Edits to a minibinder against a bacterial CBM11 domain-containing protein

The starting design is a 66-residue minibinder that lays two of its strands alongside strands of the target, a bacterial CBM11 domain-containing protein. All structures and binding effects described here are computed predictions, with no laboratory measurement behind them.

Target sequence: MDGGSKRLKVTWDLPLEDSQCGTYEYLAGGKGKPKPVDISSYERVVFLARSGDGQTHTIHFEVTELDPYDAALQGYVGDMSFDASPDWQRYEMDLDKRLHPMFDRKKGKQVGIRVDRKSGASGVVLLDNVTFVTRGHGGL

Starting binder sequence: SETVEIRIPAPSRDSRVEVVAPADADVDIDREGDEIVLRRPREGLAAPVQVKNLLGAATLRVEVVD

Computed backbone of the complex, before any changes:
């Protein structure tokens, strides 16, 4: 199937030692109205990443729960640190290992990355092909 | 359409935020706790979106590239 590759390029600058920032993409739903997505059938998330500035950056890949404020509950997160090298590499986040134990997998909200000063005071990362992989035969 | 969020720290109500986006961008900007949150559709534009807290806490630039 023909199609152009589309990638996300993220550039950050964190002048303060305790600063962080992130960018995320809803799994479903329109602007300001994310819809819950049942991700319980998936065992891992795979993606391609590289740094865009010649440096290696430690970055947090995150999967978040939709409902952090419903009934005064806080939402839960899955988090995996990875090192984005200057060359494209493939990364995997094992959902069974990385999701918080209280994460309600019926209420997946978004995926994305977070950077903090341990990622570097500034940097560039590119992301591509974020894909949820189902359990079973593909995941033997 | 997929929605993209950009989140940067804005711990003070006096924080000023600079957003650079295409003129026809469909963007919303909100405060959620100590963060400024920009939301937009992913599709349609190759032009970058940048959000900066002008008190210097963080700058994040996000763009779709080839």
């Amino acid at each position: 199937m023909d199609g152009g590759s589309k990638r996300l390029k993220v550039t950050w600058d964190l002048p303060l030692e305790d600063s962080q920032c992130g960018t995320y993409e809803y799994l479903a739903g329109g602007k300001g109205k994310p819809k819950p997505v049942d991700i319980s059938s998936y065992e891992r998330v795979v993606f391609l990443a590289r740094s865009g500035d010649g440096q290696t950056h430690t970055i947090h890949f995150e999967v978040t729960e939709l409902d952090p404020y419903d009934a005064a509950l806080q939402g839960y997160v899955g988090d995996m640190s990875f090192d984005a090298s200057p060359d494209w590499q493939r990364y995997e986040m094992d959902l069974d290992k990385r999701l918080h134990p209280m994460f309600d997998r019926k209420k997946g909200k978004q995926v994305g990355i977070r950077v903090d000063r341990k990622s570097g005071a500034s940097g560039v990362v590119l992301l591509d092909n974020v894909t949820f992989v189902t359990r079973g035969h593909g995941g033997l | 359409s997929e929605t993209v969020e950009i989140r940067i720290p804005a711990p003070s109500r006096d924080s000023r935020v600079e957003v650079v986006a295409p003129a026809d961008a469909d963007v919303d900007i909100d405060r959620e706790g100590d963060e400024i949150v920009l939301r937009r559709p992913r599709e349609g534009l190759a032009a970058p979106v940048q959000v900066k807290n002008l008190l210097g806490a963080a700058t994040l630039r996000v763009e779709v590239v080839d």

Binder strand 1 pairs through its backbone with target G22, Y24 and Y26, while strand 6 pairs with target R7, K9, T11 and D13. Charged binder side chains also reach target E25 and K31. Below, edited positions belong to the binder and the residues they touch to the target. Each design is made from and compared with the working design, the best so far.

1. The edits are D to G at position 26 and V to I at position 27, both in a loop. D26 forms a salt bridge and a backbone hydrogen bond with target K31, which V27 grazes. With these edits, the predicted hold on the target loosens, and the working design stands. No reliable pose emerges, but losing the charge pair or freeing the loop may be responsible.

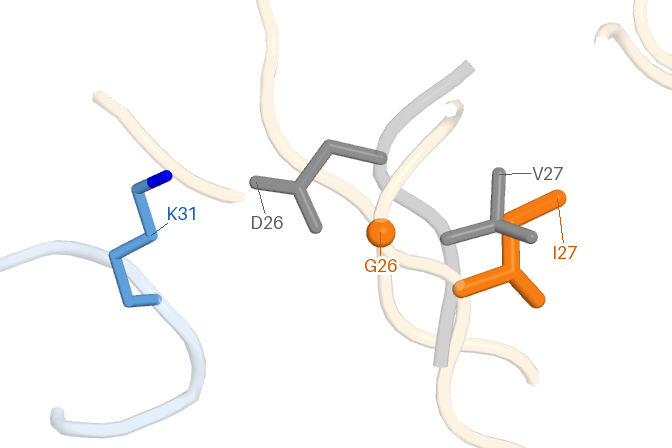
D to G at position 26 and V to I at position 27 are shown near target K31, with old side chains gray, new ones orange and target residues blue. Each close-up shows one of several predicted models, with close polar atoms joined by dashes; the description keeps to bonds found in a majority of the models.

2. The edits are E to R at position 2 and L to I at position 60. Loop residue E2 lies against the like-charged target E25, and L60 in strand 6 contacts V10, W12, C21 and G22. When both are introduced, predicted binding is improved, and this becomes the working design. R2 stays against E25 and forms a salt bridge with target D2, while I60 keeps every partner except W12. Relief of charge repulsion is a plausible reason, although isoleucine's preference for strands may also contribute.

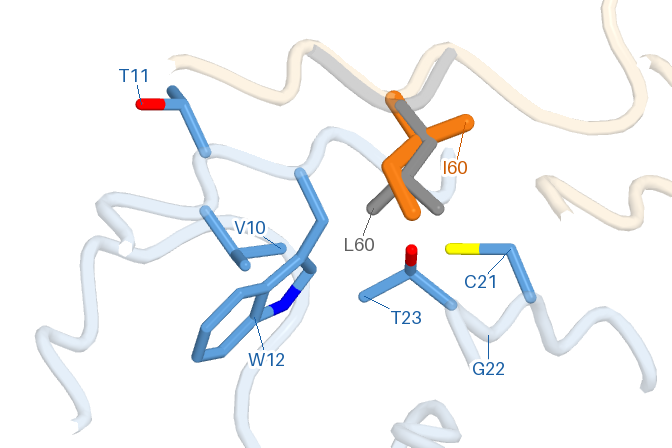
L to I at position 60 is shown with target V10, W12, C21 and G22.

3. The edits are I to A at position 6, in strand 1, and E to L at position 32, in strand 3. I6 brushes target G22 and T23, and E32 brushes A71. This variant is predicted to perform worse than the working design and is dropped. L32 settles against target A72, but binder T3 and P9 lose contacts, suggesting that alanine supports strand 1 less well.

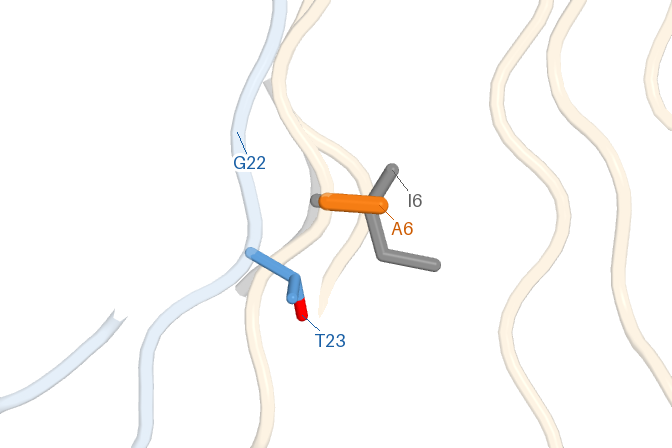
I to A at position 6 is shown with target G22 and T23.

4. The edits are P to R at position 9 and V to L at position 64. P9 in strand 1 rests on target Q20, and V64 in strand 6 only just reaches R7 and L8. If we introduce both, the model gives much tighter binding, and this becomes the working design. R9 forms a salt bridge with target D18 and pairs with the Q20 backbone, while L64 lies against K6 and L8. Arginine supplies a charge and a backbone NH that proline lacks, and leucine reaches farther than valine, so both may help.

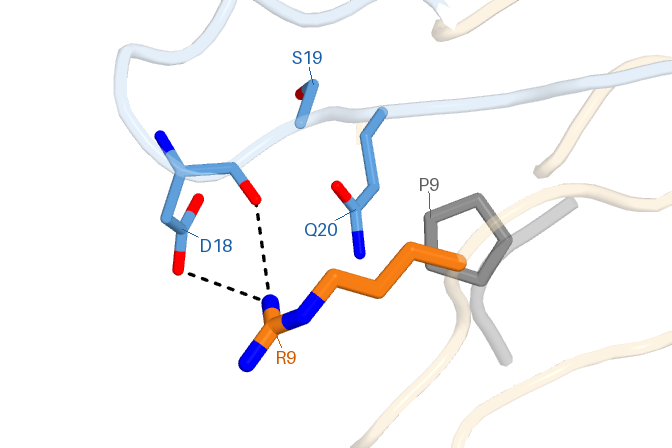
P to R at position 9 is shown with target D18, S19 and Q20.

5. The edits are I to F at position 6 and R to D at position 9. I6 skims target G22 and T23, and R9 engages D18 and Q20. With these edits, the predicted hold loosens sharply, and neither is kept. The pose shifts, leaving both new residues without a stable target contact. Aspartate may be repelled by D18, and the phenyl ring may crowd strand 1.

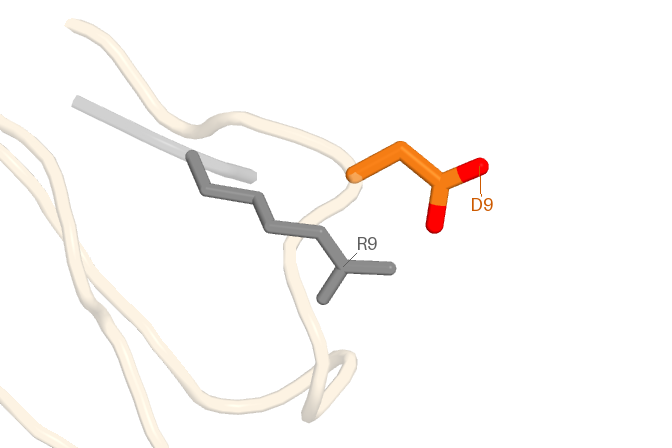
R to D at position 9 is shown with the old binder laid onto the new pose and no target residue close enough to draw.

6. The edits are R to E at position 9 and A to K at position 57. R9 bridges to target D18, while A57 in strand 6 lightly touches D13 and P15. When both are introduced, predicted binding is greatly weakened, and the working design stands. The binder cannot be placed with confidence, though repulsion between glutamate and D18 would fit the outcome.

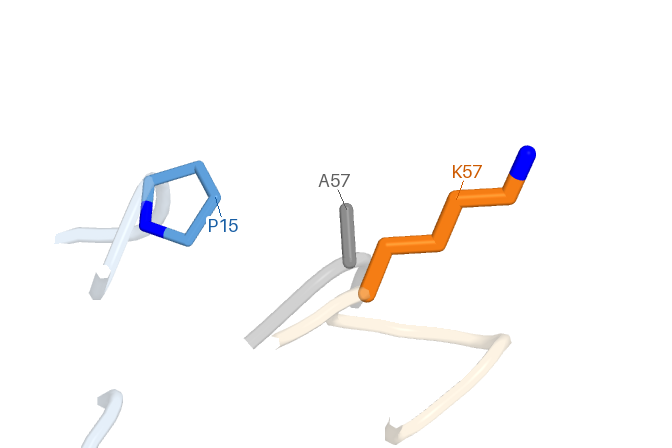
A to K at position 57 is shown near target P15, with the variant laid onto the earlier design's pose.

7. The edits are I to V at position 8 and E to H at position 63. I8 in strand 1 contacts target C21, and E63 in strand 6 pairs with and leans on K9. Computed binding remains comparable, and neither edit is kept. Packing thins at both sites, but H63 retains the backbone pairing, which probably matters more.

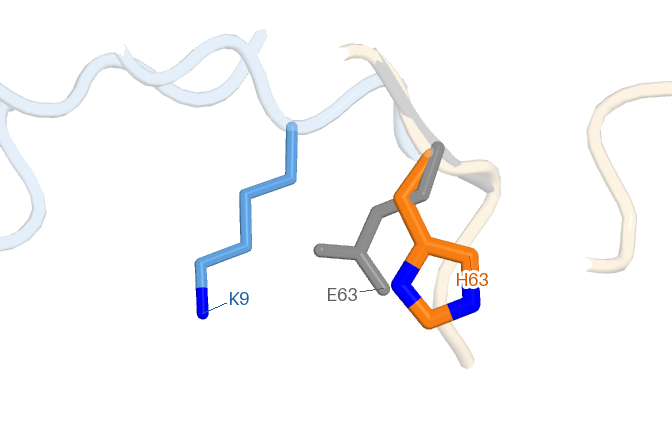
E to H at position 63 is shown with target K9.

8. The edits are R to Q at position 42 and I to D at position 60. Loop residue R42 forms a salt bridge with target E25, and I60 sits against V10, C21 and G22. The prediction is greatly reduced binding, so the working design stands. No dependable pose results. Placing a charge on a largely nonpolar patch is probably costly, as may be the loss of arginine opposite E25.

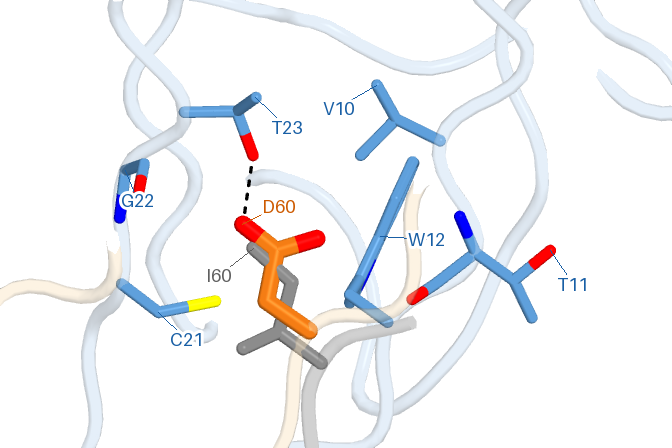
I to D at position 60 is shown with target V10, C21 and G22.

9. The edits are R to P at position 9 and L to R at position 64. R9 bonds to target D18 and Q20, and L64 rests on K6 and L8. This variant is predicted to perform far worse than the working design and is dropped. R64 keeps its packing and adds a salt bridge to target E25, but P9 merely grazes S19 and Q20. The bonds lost at position 9 seem the likelier cause.

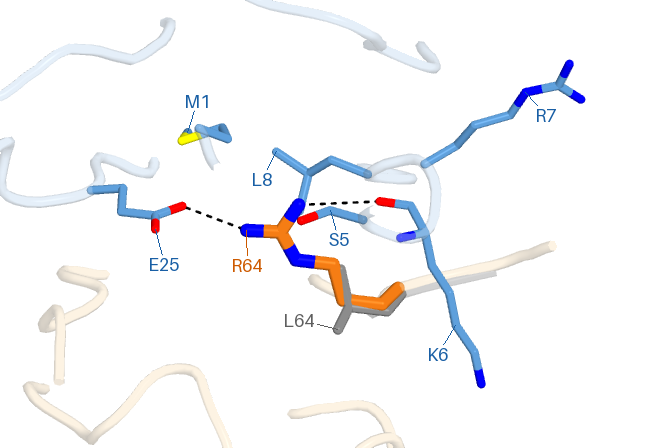
L to R at position 64 is shown with target K6, L8 and E25.

10. The edits are R to L at position 42 and R to A at position 61. R42 bridges to target E25, and R61 in strand 6 pairs with the T11 backbone. If we introduce both, the model gives much looser binding, and neither is kept. A61 preserves the pairing, whereas L42 scarcely reaches target L8 and E25. The missing salt bridge is a likely reason, although the charge lost at position 61 could also matter.

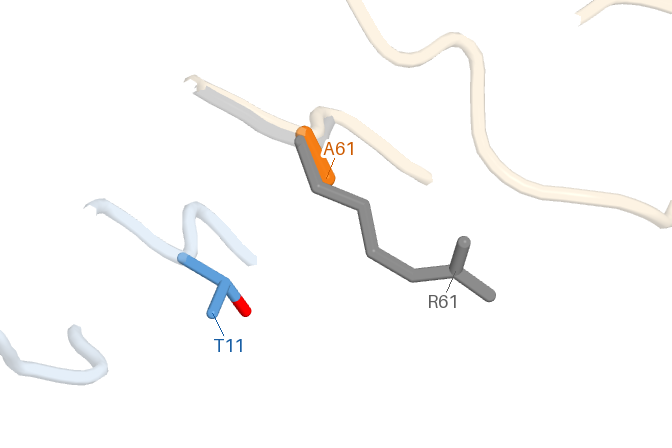
R to A at position 61 is shown with target T11.

11. The edit is T to S at position 3, in strand 1. T3 pairs with target Y26, lies against Y26 and K31, and hydrogen-bonds to the G30 and K31 backbone. With serine, the predicted hold loosens greatly, and threonine stays. S3 keeps most of these contacts but loses the G30 bond, which hardly explains so large an effect. Threonine's branched side chain may help keep the strand in shape.

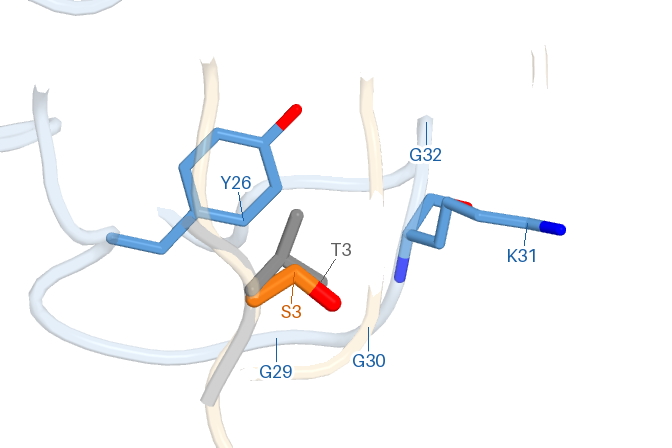
T to S at position 3 is shown with target Y26, G30 and K31.

12. The edit is G to S at position 56, a loop site in faint contact with target P15 and L16. When it is introduced, predicted binding is improved, and this becomes the working design. S56 now nestles against L16. The small side chain probably fills a gap and may also restrain the loop.

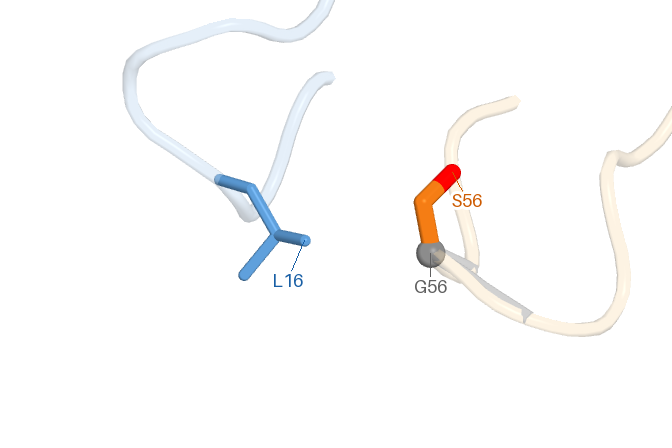
G to S at position 56 is shown with target L16.

13. The edit is E to G at position 5, in strand 1. E5 bonds to target T23 and Y24 through its backbone and to Y26 and Q110 through its side chain. The prediction is essentially no effect on binding, and glutamate stays. G5 retains only the Y24 pairing, but binder R7 gains a salt bridge with target E62 and escapes the like-charged K109, which may compensate.

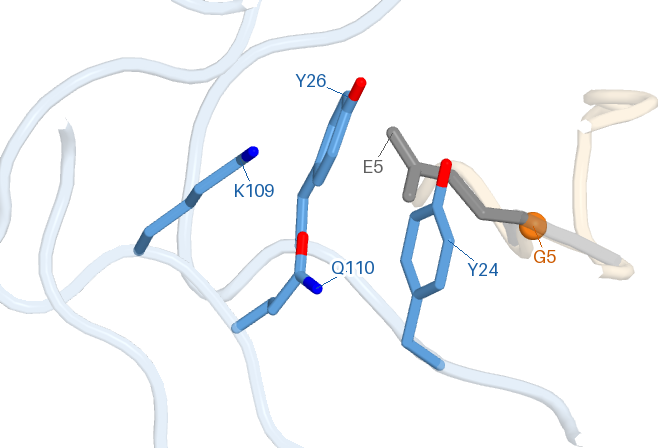
E to G at position 5 is shown with target Y24, Y26, K109 and Q110.

14. The edit is D to E at position 66, where the binder's terminal residue forms a salt bridge with target K6. Computed binding remains comparable, and aspartate stays. E66 trades the bridge for a backbone hydrogen bond to target R7, suggesting an adaptable chain end.

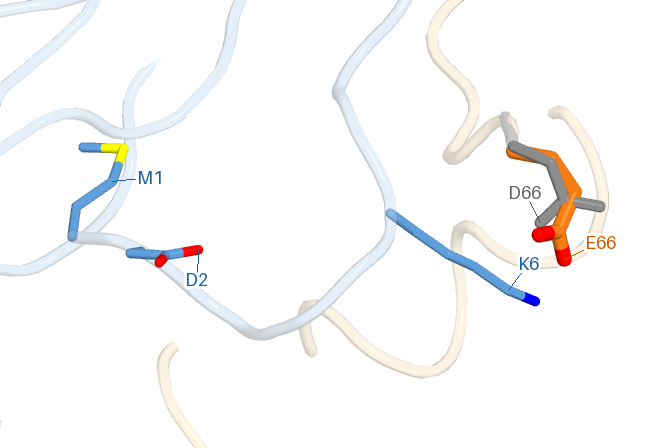
D to E at position 66 is shown with target M1, D2 and K6.

15. The edit is A to S at position 58, where strand 6 skirts target D13, L14, P15 and S19. The variant is predicted to perform on par with the working design and is not adopted. S58 hydrogen-bonds to S19, perhaps gaining little over the bonds both could make with water.

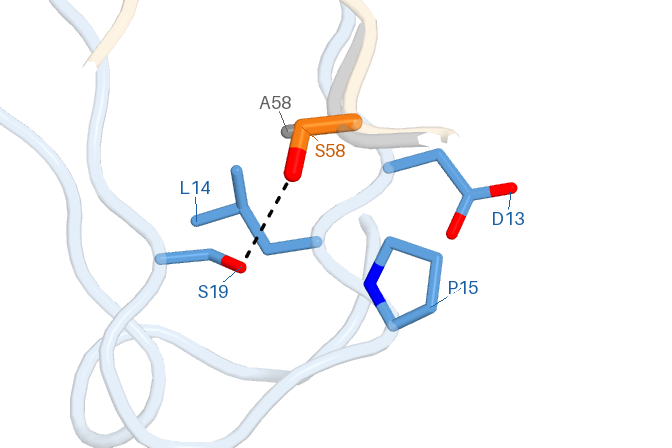
A to S at position 58 is shown with target D13, L14, P15 and S19.

16. The edits are R to T at position 39 and S to G at position 56. R39 in strand 4 hydrogen-bonds to target Y26 and contacts G32, and S56 rests on L16. If we introduce both, the model gives much looser binding, and the working design stands. Each shorter residue makes only glancing contact. Glycine gives up the packing gained in design 12, and losing the Y26 bond probably adds to the cost.

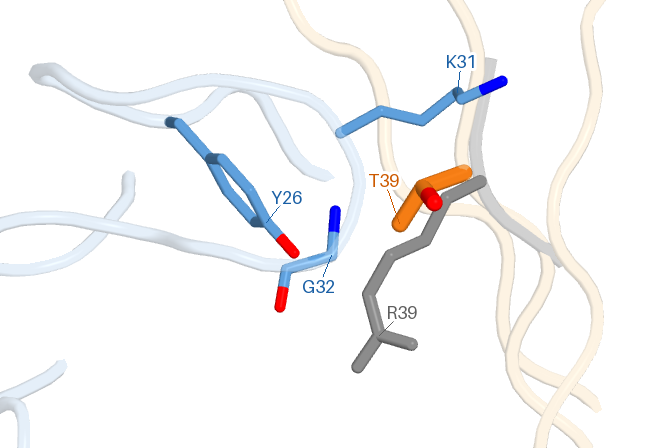
R to T at position 39 is shown with target Y26, K31 and G32.

17. The edits are I to Q at position 60 and V to M at position 62, both in strand 6. I60 contacts target V10, C21 and G22, and V62 contacts L8 and T23. With these edits, the predicted hold loosens sharply, and neither is kept. Both sites retain their partners and Q60 adds hydrogen bonds to G22 and T23, while binder E5 loses its bond to T23. Burying an amide, or replacing two strand-favoring residues with flexible ones, may outweigh the new bonds.

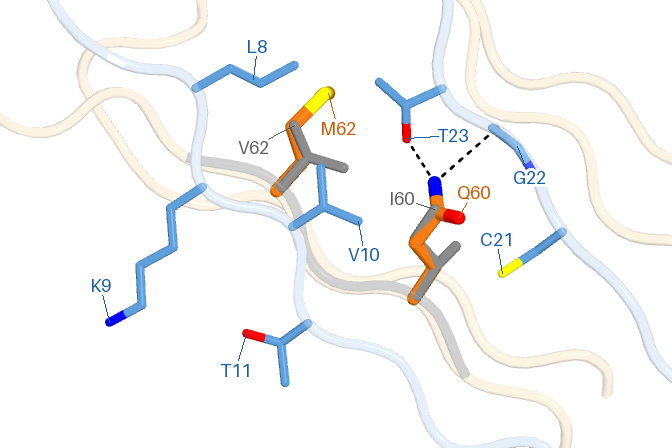
I to Q at position 60 and V to M at position 62 are shown with target L8, V10, C21, G22 and T23.

The best design overall is design 12, predicted to bind far better than the start and with a confidently modelled interface. It carries E to R at position 2, P to R at position 9, G to S at position 56, L to I at position 60 and V to L at position 64.

Final binder sequence: SRTVEIRIRAPSRDSRVEVVAPADADVDIDREGDEIVLRRPREGLAAPVQVKNLLSAATIRVELVD

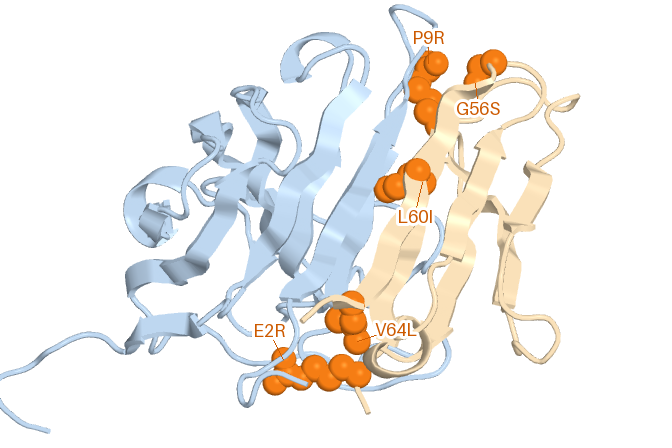
The whole final complex is shown with the target pale blue, the binder pale orange and the side chains that differ from the start as orange spheres.

The predictions favor a binder that pairs strands 1 and 6 with the target backbone and lines strand 6 with branched nonpolar residues (I60, V62 and L64) facing target L8, V10 and C21. They favor arginine at position 9 opposite target D18, at positions 2 and 42 near E25, and at position 39 beside Y26. These side-chain preferences rest on paired edits, whereas single edits support threonine over serine at position 3 and serine over glycine at position 56. Positions 5, 8, 58, 63 and 66 tolerate the edits tried. The predictions argue against an acid or proline at position 9, a charged or polar residue at position 60, and probably a large change in size at position 6.